The target is PxpB, a subunit of 5-oxoprolinase from Epsilonproteobacteria.

Target sequence: MHFKIASVDSLIIYFGDEISQNISLKVKKAFNSLSALKDKSLLEIIPSYNSIFITYDIFKYDFSSLKQMIERSISFDSLEKQNEKIVTIDVYYGTEVGFDLEDISKKTNLSIDEIISIHSNKLYDVYAIGFLPGFAYLGNVGKKIAMPRLSSPRKKIPKGSLALADTQTAVYPQDSAGGWNIIGKTAMELFDKKLSTLSPLSVGNTVKFNPITKEEFLNQGGIL

Starting binder sequence: MEIDFERLYEMLDRLIGNEELYKTLRRTIKGLERQAPHMGEDEVEFSFNFIEELMEDLYEEEKQ

Co-folded model of the target and the binder:
């Protein structure tokens, strides 16, 4: 762990220089340990990719005392995958909702069925929550289907749209603007203001995408 | 675009809600603030307005 001062009341912990599963497991372990302390003097604990950002009460901690407390509270001796929550998201990968499927097919020289297979036959880690409540950055998408952002973001992307950009994938939890390539749609609610977490997804969760038919999508309340 | 993240934090401070909801919203606002320099202006504005409206709705529900 490498500690950096971010401001008078904040620090960043880096768990490594790379984005990897091993670093992601360290971030998950550290985040869970810090959250379990229920320390009201830790005002913000924000995990992301390879780091945790912490804002703290300067009347309780300074950088040195907080660093020491964190070092005592976190152990990486057992980084084996625990009983992690797996969230399954049913996805309809039809071209009428996957606006960029045909373009990806042309650019990669893969059939749409091959794209679906590559995307759905992999488990994804939640690396970060950001952009919108319920927007979970998932990685890593198979390199064969990795695509850069659109040069011109769409003004309106329907809620539930499944997207990818570079080696990341995500579901848009609301109608929004965005520049990711759209490859499908889910009827699952990824934002729910009745949940204290606002989403069924959190950093540390594992996500599996399950291809479903158009009929299954519509039966779940999906909208084309 | 001029983005006033202080307004979002002020709105958050008015919510009584449960502790987990408060922490979730604070993470969301901070995440947007840190990501904003790397996003399109239309994307940032959309997210800001959505979060603002969400907090307004939550505040009104607490008054009931």
């Amino acid at each position: 762990m490498h500690f950096k001062i971010a401001s008078v009341d904040s620090l960043i912990i880096y768990f490594g220089d790379e984005i990897s599963q091993n670093i992601s497991l360290k971030v998950k372990k550290a985040f869970n340990s810090l959250s379990a302390l229920k320390d009201k003097s830790l005002l913000e604990i924000i995990p992301s990719y390879n780091s945790i950002f912490i804002t703290y009460d300067i009347f309780k901690y300074d950088f040195s005392s907080l660093k020491q407390m964190i070092e005592r509270s976190i152990s990486f001796d057992s980084l084996e995958k625990q009983n992690e929550k797996i969230v399954t998201i049913d996805v309809y990968y039809g071209t009428e909702v996957g606006f960029d499927l045909e373009d990806i097919s042309k650019k990669t020289n893969l059939s749409i069925d091959e794209i679906i297979s590559i995307h759905s036959n992999k488990l994804y880690d939640v690396y970060a929550i950001g952009f919108l409540p319920g927007f979970a950055y998932l990685g890593n998408v198979g390199k064969k289907i990795a695509m850069p952002r659109l040069s011109s973001p769409r003004k309106k992307i329907p809620k539930g749209s499944l997207a990818l950009a570079d080696t990341q994938t995500a579901v848009y939890p609301q109608d929004s603007a965005g520049g990711w390539n759209i490859i499908g749609k889910t009827a699952m609610e990824l934002f729910d203001k009745k949940l204290s977490t606002l989403s069924p997804l959190s950093v540390g969760n594992t996500v599996k995408f399950n291809p479903i038919t158009k009929e299954e999508f519509l039966n779940q309340g999906g909208i084309l | 675009m001029e983005i006033d993240f202080e307004r979002l934090y002020e709105m958050l401070d008015r919510l009584i809600g449960n502790e987990e909801l408060y922490k979730t919203l604070r993470r969301t606002i901070k995440g947007l603030e840190r990501q904003a320099p790397h996003m399109g202006e239309d994307e940032v504005e959309f997210s800001f307005n959505f979060i603002e409206e969400l907090m307004e709705d939550l505040y009104e529900e607490e008054k009931q």

All structures and binding effects here are computed by a model, not measured.

Problem: Binder Arg26 forms a salt bridge with target Glu44, and binder Thr28 rests against target Pro133. What does Arg26Lys/Thr28Leu do?

Solution: Predicted affinity decreases, so the starting design remains the parent, the one on which the next mutations are made. The model cannot place the variant reliably. Lysine keeps the charge, so the bulkier leucine may be the difficulty, but neither mutation is tested alone.

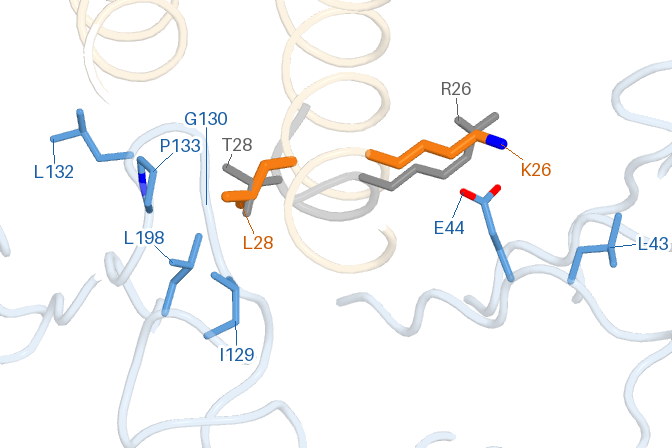
Arg26Lys/Thr28Leu near target Glu44 and Pro133, with old side chains gray, new ones orange and target residues blue. Throughout, dashed lines are the polar contacts of just the one model drawn; the discussion ignores those that don't recur across predictions.

Problem: Binder Leu21 touches target Ser196 and Leu198, while binder Phe46 lies against target Leu132, Asp175 and Ser176. How does Leu21Glu/Phe46Tyr fare?

Solution: It ranks far worse and is dropped. No dependable binding geometry emerges. A negative charge beside target Leu198, or a hydroxyl in a snug aromatic site, could be costly to bury.

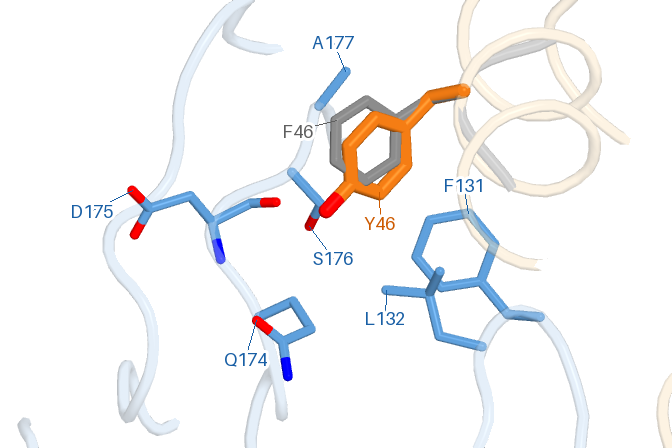
Phe46Tyr overlaid on the parent's pose, near target Leu132, Asp175 and Ser176.

Problem: Binder Gly31 has no stable partner, and binder Leu32 only grazes target Phe131. What follows from Gly31Thr/Leu32Asn?

Solution: Predicted affinity increases, and this becomes the parent. The threonine meets target Ile129 and Gly130, hydrogen-bonding to the former's backbone, and the asparagine bonds to the backbone of target Phe131. Short polar side chains probably suit these exposed peptide groups, outweighing contacts lost around target Ser196.

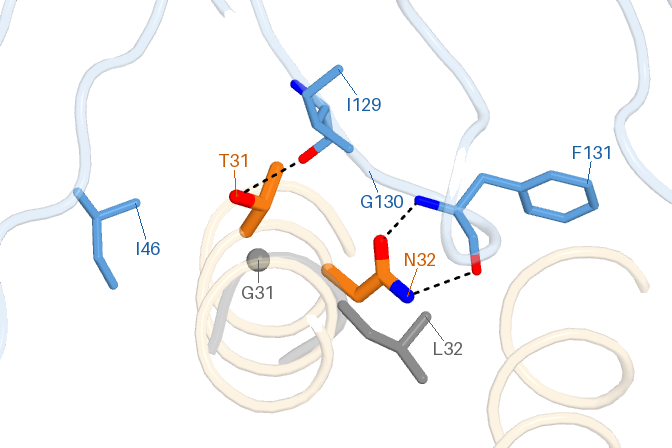
Gly31Thr/Leu32Asn beside target Ile129, Gly130 and Phe131.

Problem: Binder Leu25 touches target Pro133, and binder Arg26 and Glu43 pair with target Glu44 and Arg149, respectively. Where does Leu25Ala/Arg26Ala/Glu43Ser rank?

Solution: Far worse than the parent, which stays. The predicted complex is uncertain. Shortening all three side chains probably sacrifices nonpolar packing, both salt bridges and the hydrogen bond from binder Glu43 to the backbone of target Gly179.

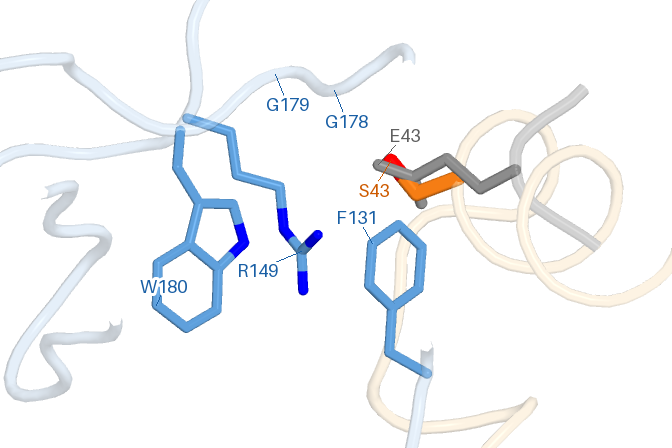
Glu43Ser near target Arg149, Gly178 and Gly179.

Problem: Binder Arg27 skims target Phe31, Ile45, Ile46 and Ile129, and binder Met39, in a loop, leans on target Phe131. What is the effect of Arg27Trp/Met39Ala?

Solution: Predicted affinity is about the same, and the parent is kept. Tryptophan settles among target Phe31, Ile46, Pro47, Ile129 and Val203, but target Phe131 loses both the methionine contact and a hydrogen bond from binder Ser47. Gain and loss may cancel.

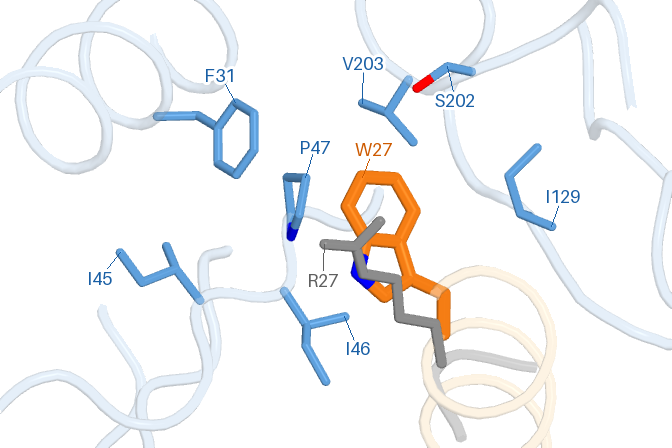
Arg27Trp among target Phe31, Ile46, Pro47, Ile129 and Val203.

Problem: Binder Leu21 now contacts target Phe191, Lys193 and Leu198, whereas binder Asp57 has no lasting contact. What happens with Leu21Lys/Asp57Glu?

Solution: The variant is superior by the score, and both mutations carry forward. Binder Lys21 still touches target Leu198, bonds to the backbone of target Lys193, and shares a backbone-to-backbone hydrogen bond with target Ser196. Binder Glu57 forms a salt bridge with target Lys193, presumably because its extra methylene provides the reach.

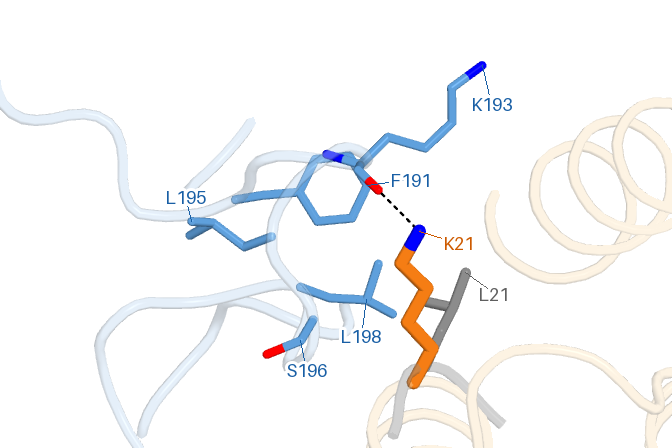
Leu21Lys beside target Lys193, Ser196 and Leu198.

Problem: Binder Leu25 sits against target Pro133 and Leu198, binder Arg26 pairs with target Glu44, and binder Leu58 touches target Lys193. How does Leu25Lys/Arg26Tyr/Leu58Arg compare?

Solution: Predicted affinity is much lower, and the parent stands. With no trustworthy structure, the cause is conjecture: one new positive charge would face nonpolar residues, and another would approach target Lys193.

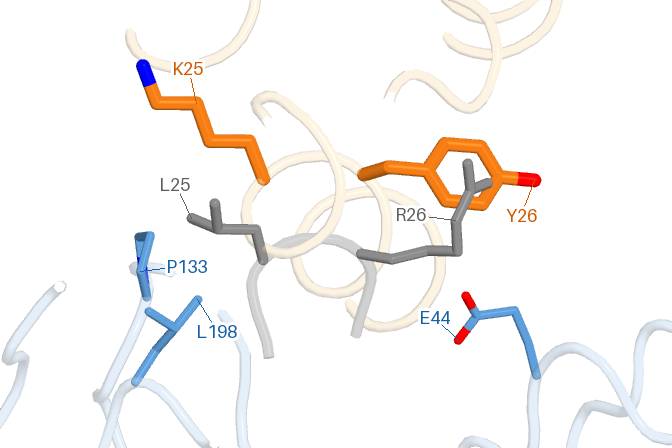
Leu25Lys/Arg26Tyr near target Glu44, Pro133 and Leu198.

Problem: In this parent, binder Arg27 lies against target Phe31 and Ile46. What does Arg27Gln do on its own?

Solution: It ranks better and is adopted. Glutamine retains the contact with target Ile46, which binder Arg26 now also reaches. This largely nonpolar patch may accommodate a neutral side chain more easily than a charged one.

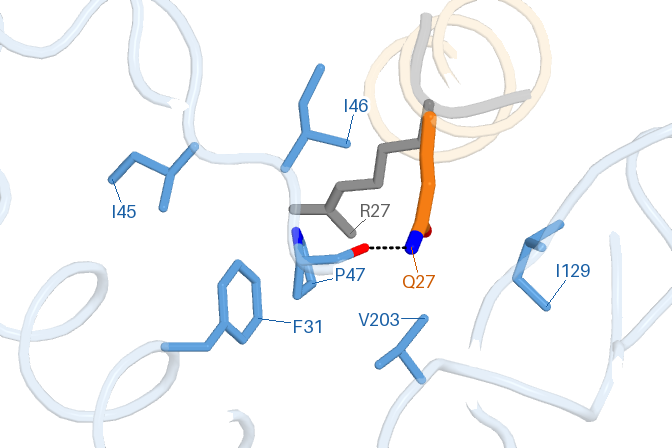
Arg27Gln near target Phe31, Ile46 and Pro47.

Problem: Binder Glu20 touches target Thr197, and binder Thr24 and Asn32 bond to the backbones of target Thr197 and Phe131, respectively. What comes of Glu20Ser/Thr24Ile/Asn32Tyr?

Solution: This round is inferior by the score, so nothing is kept. Isoleucine contacts target Thr197 and Leu198, but the serine and tyrosine hardly reach the target. Both hydrogen bonds disappear, which may contribute together with the lost glutamate contact.

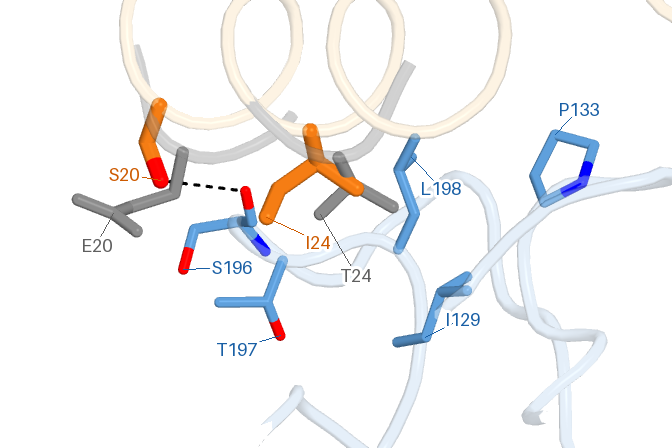
Glu20Ser/Thr24Ile beside target Ser196, Thr197 and Leu198.

Problem: Binder Thr24 touches target Leu198 as well as bonding to Thr197, binder Lys30 lies on target Ile46 and Phe53, and binder Ile51 brushes target Phe131 and Pro133. How does Thr24Ala/Lys30Tyr/Ile51Leu perform?

Solution: Predicted affinity is higher, and all three mutations enter the parent. Alanine gives up the hydrogen bond but still meets target Leu198, tyrosine adds target Ser48 to the lysine's contacts, and leucine settles against target Pro133. A closer overall fit probably repays the missing bond.

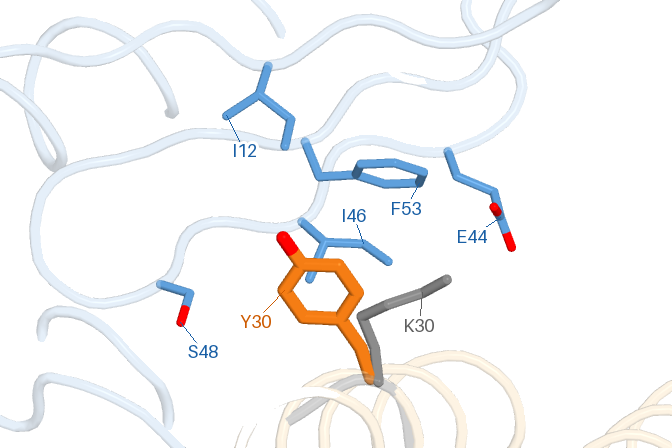
Lys30Tyr near target Ile46, Ser48 and Phe53.

Problem: Binder Met39 contacts target Phe131, and binder Glu61 forms a salt bridge with target Lys193. What does Met39Gln/Glu61Ala bring?

Solution: The ranking is essentially unchanged, and the parent is retained. Glutamine stays against target Phe131 and adds a hydrogen bond to target Tyr137, while alanine loses the salt bridge. These may offset each other, or binder Glu57 may be partner enough for the lysine.

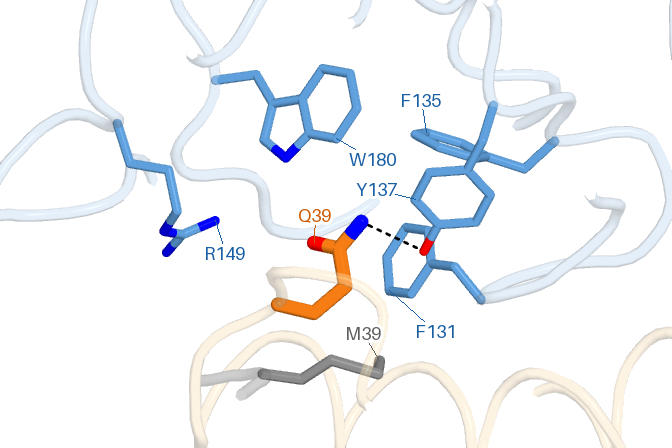
Met39Gln beside target Phe131 and Tyr137.

Problem: Binder Leu58 and Glu61 both engage target Lys193, one through packing and the other through charge. What about Leu58Trp/Glu61Asn?

Solution: Predicted affinity decreases sharply, and the pair is discarded. Neither new residue holds a target contact, and packing on target Phe131 and Tyr137 thins elsewhere. Since the previous round tolerates losing binder Glu61, suspicion falls on the bulky tryptophan, or on losing both lysine contacts together.

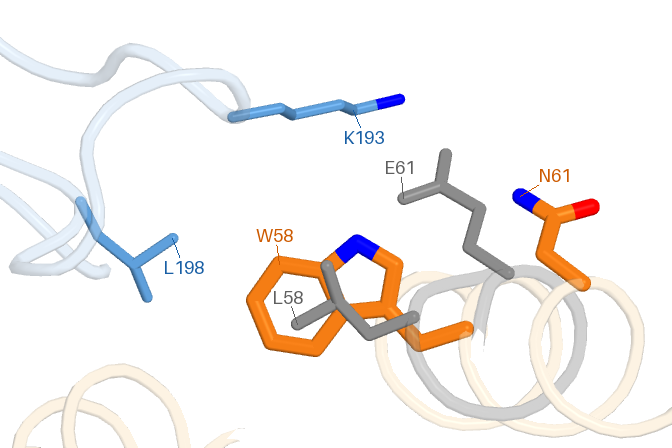
Leu58Trp/Glu61Asn near target Lys193 and Leu198.

Problem: Binder Ala24 touches target Leu198, and binder Asn32 bonds to the backbone of target Phe131. How does Ala24Val/Asn32Phe rank?

Solution: About level with the parent, which continues. Phenylalanine loses the hydrogen bond and scarcely meets target Phe131, but valine adds a contact with target Thr197, and binder Thr28 regains target Pro133. The extra packing may compensate.

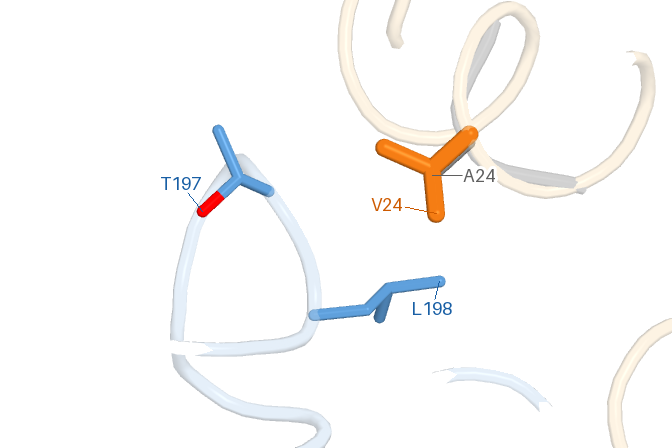
Ala24Val beside target Thr197 and Leu198.

Problem: Binder Leu25 rests on target Leu198. What is the result of Leu25Trp alone?

Solution: It is far inferior by the score, so leucine stays. Tryptophan touches both target Pro133 and Leu198, and new hydrogen bonds appear elsewhere, while packing on target Ser48, Tyr137 and Asp175 is lost. The contacts do not readily explain so large a drop; perhaps the big ring nudges the whole binder out of position.

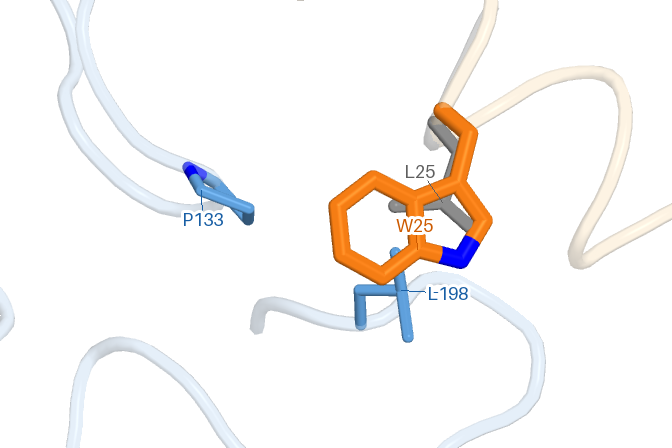
Leu25Trp near target Pro133 and Leu198.

Problem: Binder Thr28 meets target Gly130 and Leu132, binder Gly40 just reaches target Arg149, and binder Phe48 has no regular target contact. What does Thr28Val/Gly40Ser/Phe48Val do?

Solution: Predicted affinity increases, giving a new parent. Binder Val28 adds a contact with target Ile129, binder Ser40 touches target Pro153, and binder Val48 stays out of the interface. Valine swaps threonine's hydroxyl for a methyl at nearly the same size, which plausibly suits this nonpolar spot, though its contribution is not isolated.

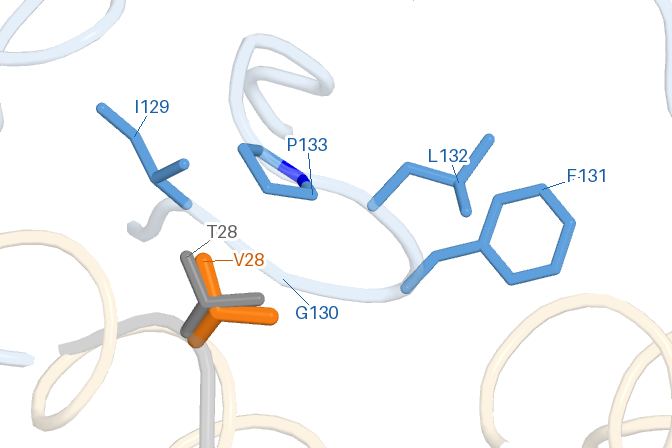
Thr28Val beside target Ile129, Gly130 and Leu132.

Problem: Binder Lys21 bonds to the target backbone at Lys193 and Ser196, while binder Arg26 pairs with target Glu44 and touches Ile46. Where does Lys21Thr/Arg26Tyr land?

Solution: Predicted affinity holds roughly steady, and the parent remains. Threonine loses the bond to target Lys193 but adds one to the backbone of target Ser196. Tyrosine covers target Glu44 and Ile46 without a salt bridge, suggesting that this charge pair is dispensable.

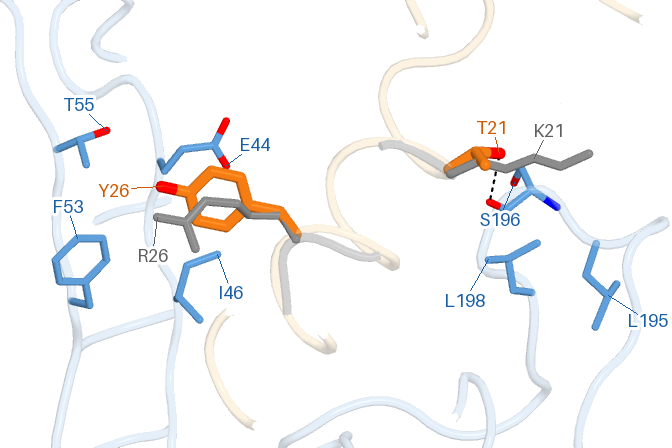
Lys21Thr/Arg26Tyr with target Ser196, Leu198, Glu44 and Ile46.

Problem: Binder Asn18 lightly touches target Ser196, binder Gln35 grazes target Tyr49 and Tyr137, and binder Glu57 pairs with target Lys193. What follows from Asn18Met/Gln35Leu/Glu57Arg?

Solution: The variant ranks about the same and is not adopted. Methionine finds no partner, leucine lies against target Tyr137, and arginine puts a like charge near target Lys193. The new packing may offset the repulsion, or water may screen the charges.

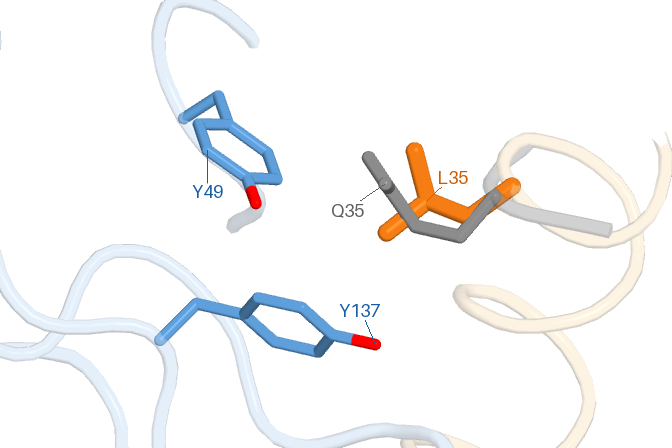
Gln35Leu near target Tyr49 and Tyr137.

Problem: Binder Tyr30 spreads across target Ile46, Ser48 and Phe53. How does Tyr30Ser fare?

Solution: Predicted affinity is little changed, and tyrosine is kept. Serine makes only a glancing contact with target Ile46, so the ring's packing apparently matters little. The earlier gain from Thr24Ala/Lys30Tyr/Ile51Leu may therefore owe more to the other two mutations.

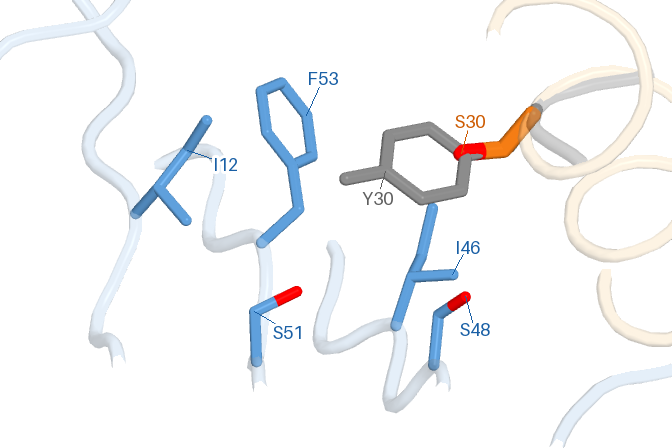
Tyr30Ser near target Ile46, Ser48 and Phe53.

The best design overall is the parent produced by Thr28Val/Gly40Ser/Phe48Val, which ranks far better than the start. It also carries Gly31Thr/Leu32Asn, Leu21Lys/Asp57Glu, Arg27Gln and Thr24Ala/Lys30Tyr/Ile51Leu.

Final binder sequence: MEIDFERLYEMLDRLIGNEEKYKALRQVIYTNERQAPHMSEDEVEFSVNFLEELMEELYEEEKQ

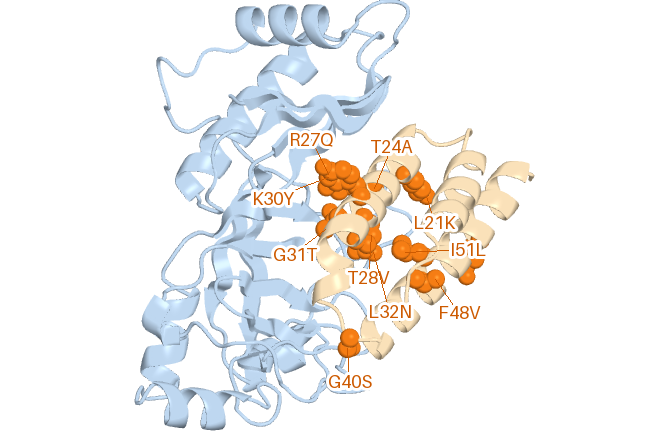
The final complex, with the target pale blue, the binder pale orange and side chains that differ from the start as orange spheres.

The predictions favor a binder whose second and third helices cover the target from Ile129 to Pro133 with both nonpolar packing and hydrogen bonds. Binder Val28, Phe46, Phe50 and Leu51 supply the packing, while the short polar Thr31, Asn32 and Ser47 bond to the target backbone. Nearby, acidic binder Glu43 pairs with target Arg149. At binder position 27, neutral glutamine is preferred to arginine, the only gain traced to a single mutation.

Along the target loop from Phe191 to Leu198, the predictions favor a binder with lysine or threonine at 21 for hydrogen bonding, a small residue at 24, and leucines at 25, 54 and 58. Binder Glu57 and Glu61 both pair with target Lys193, although variants lacking one or the other hold their rank. Binder positions 26, 30 and 39 also accept quite different side chains.

The clearest thing to avoid is tryptophan at binder position 25, and variants with alanine or lysine there also rank far worse. Leu21Glu, Thr28Leu, Glu43Ser, Phe46Tyr, Leu58Arg and Leu58Trp deserve caution too: each accompanies lower predicted affinity, though always alongside other mutations.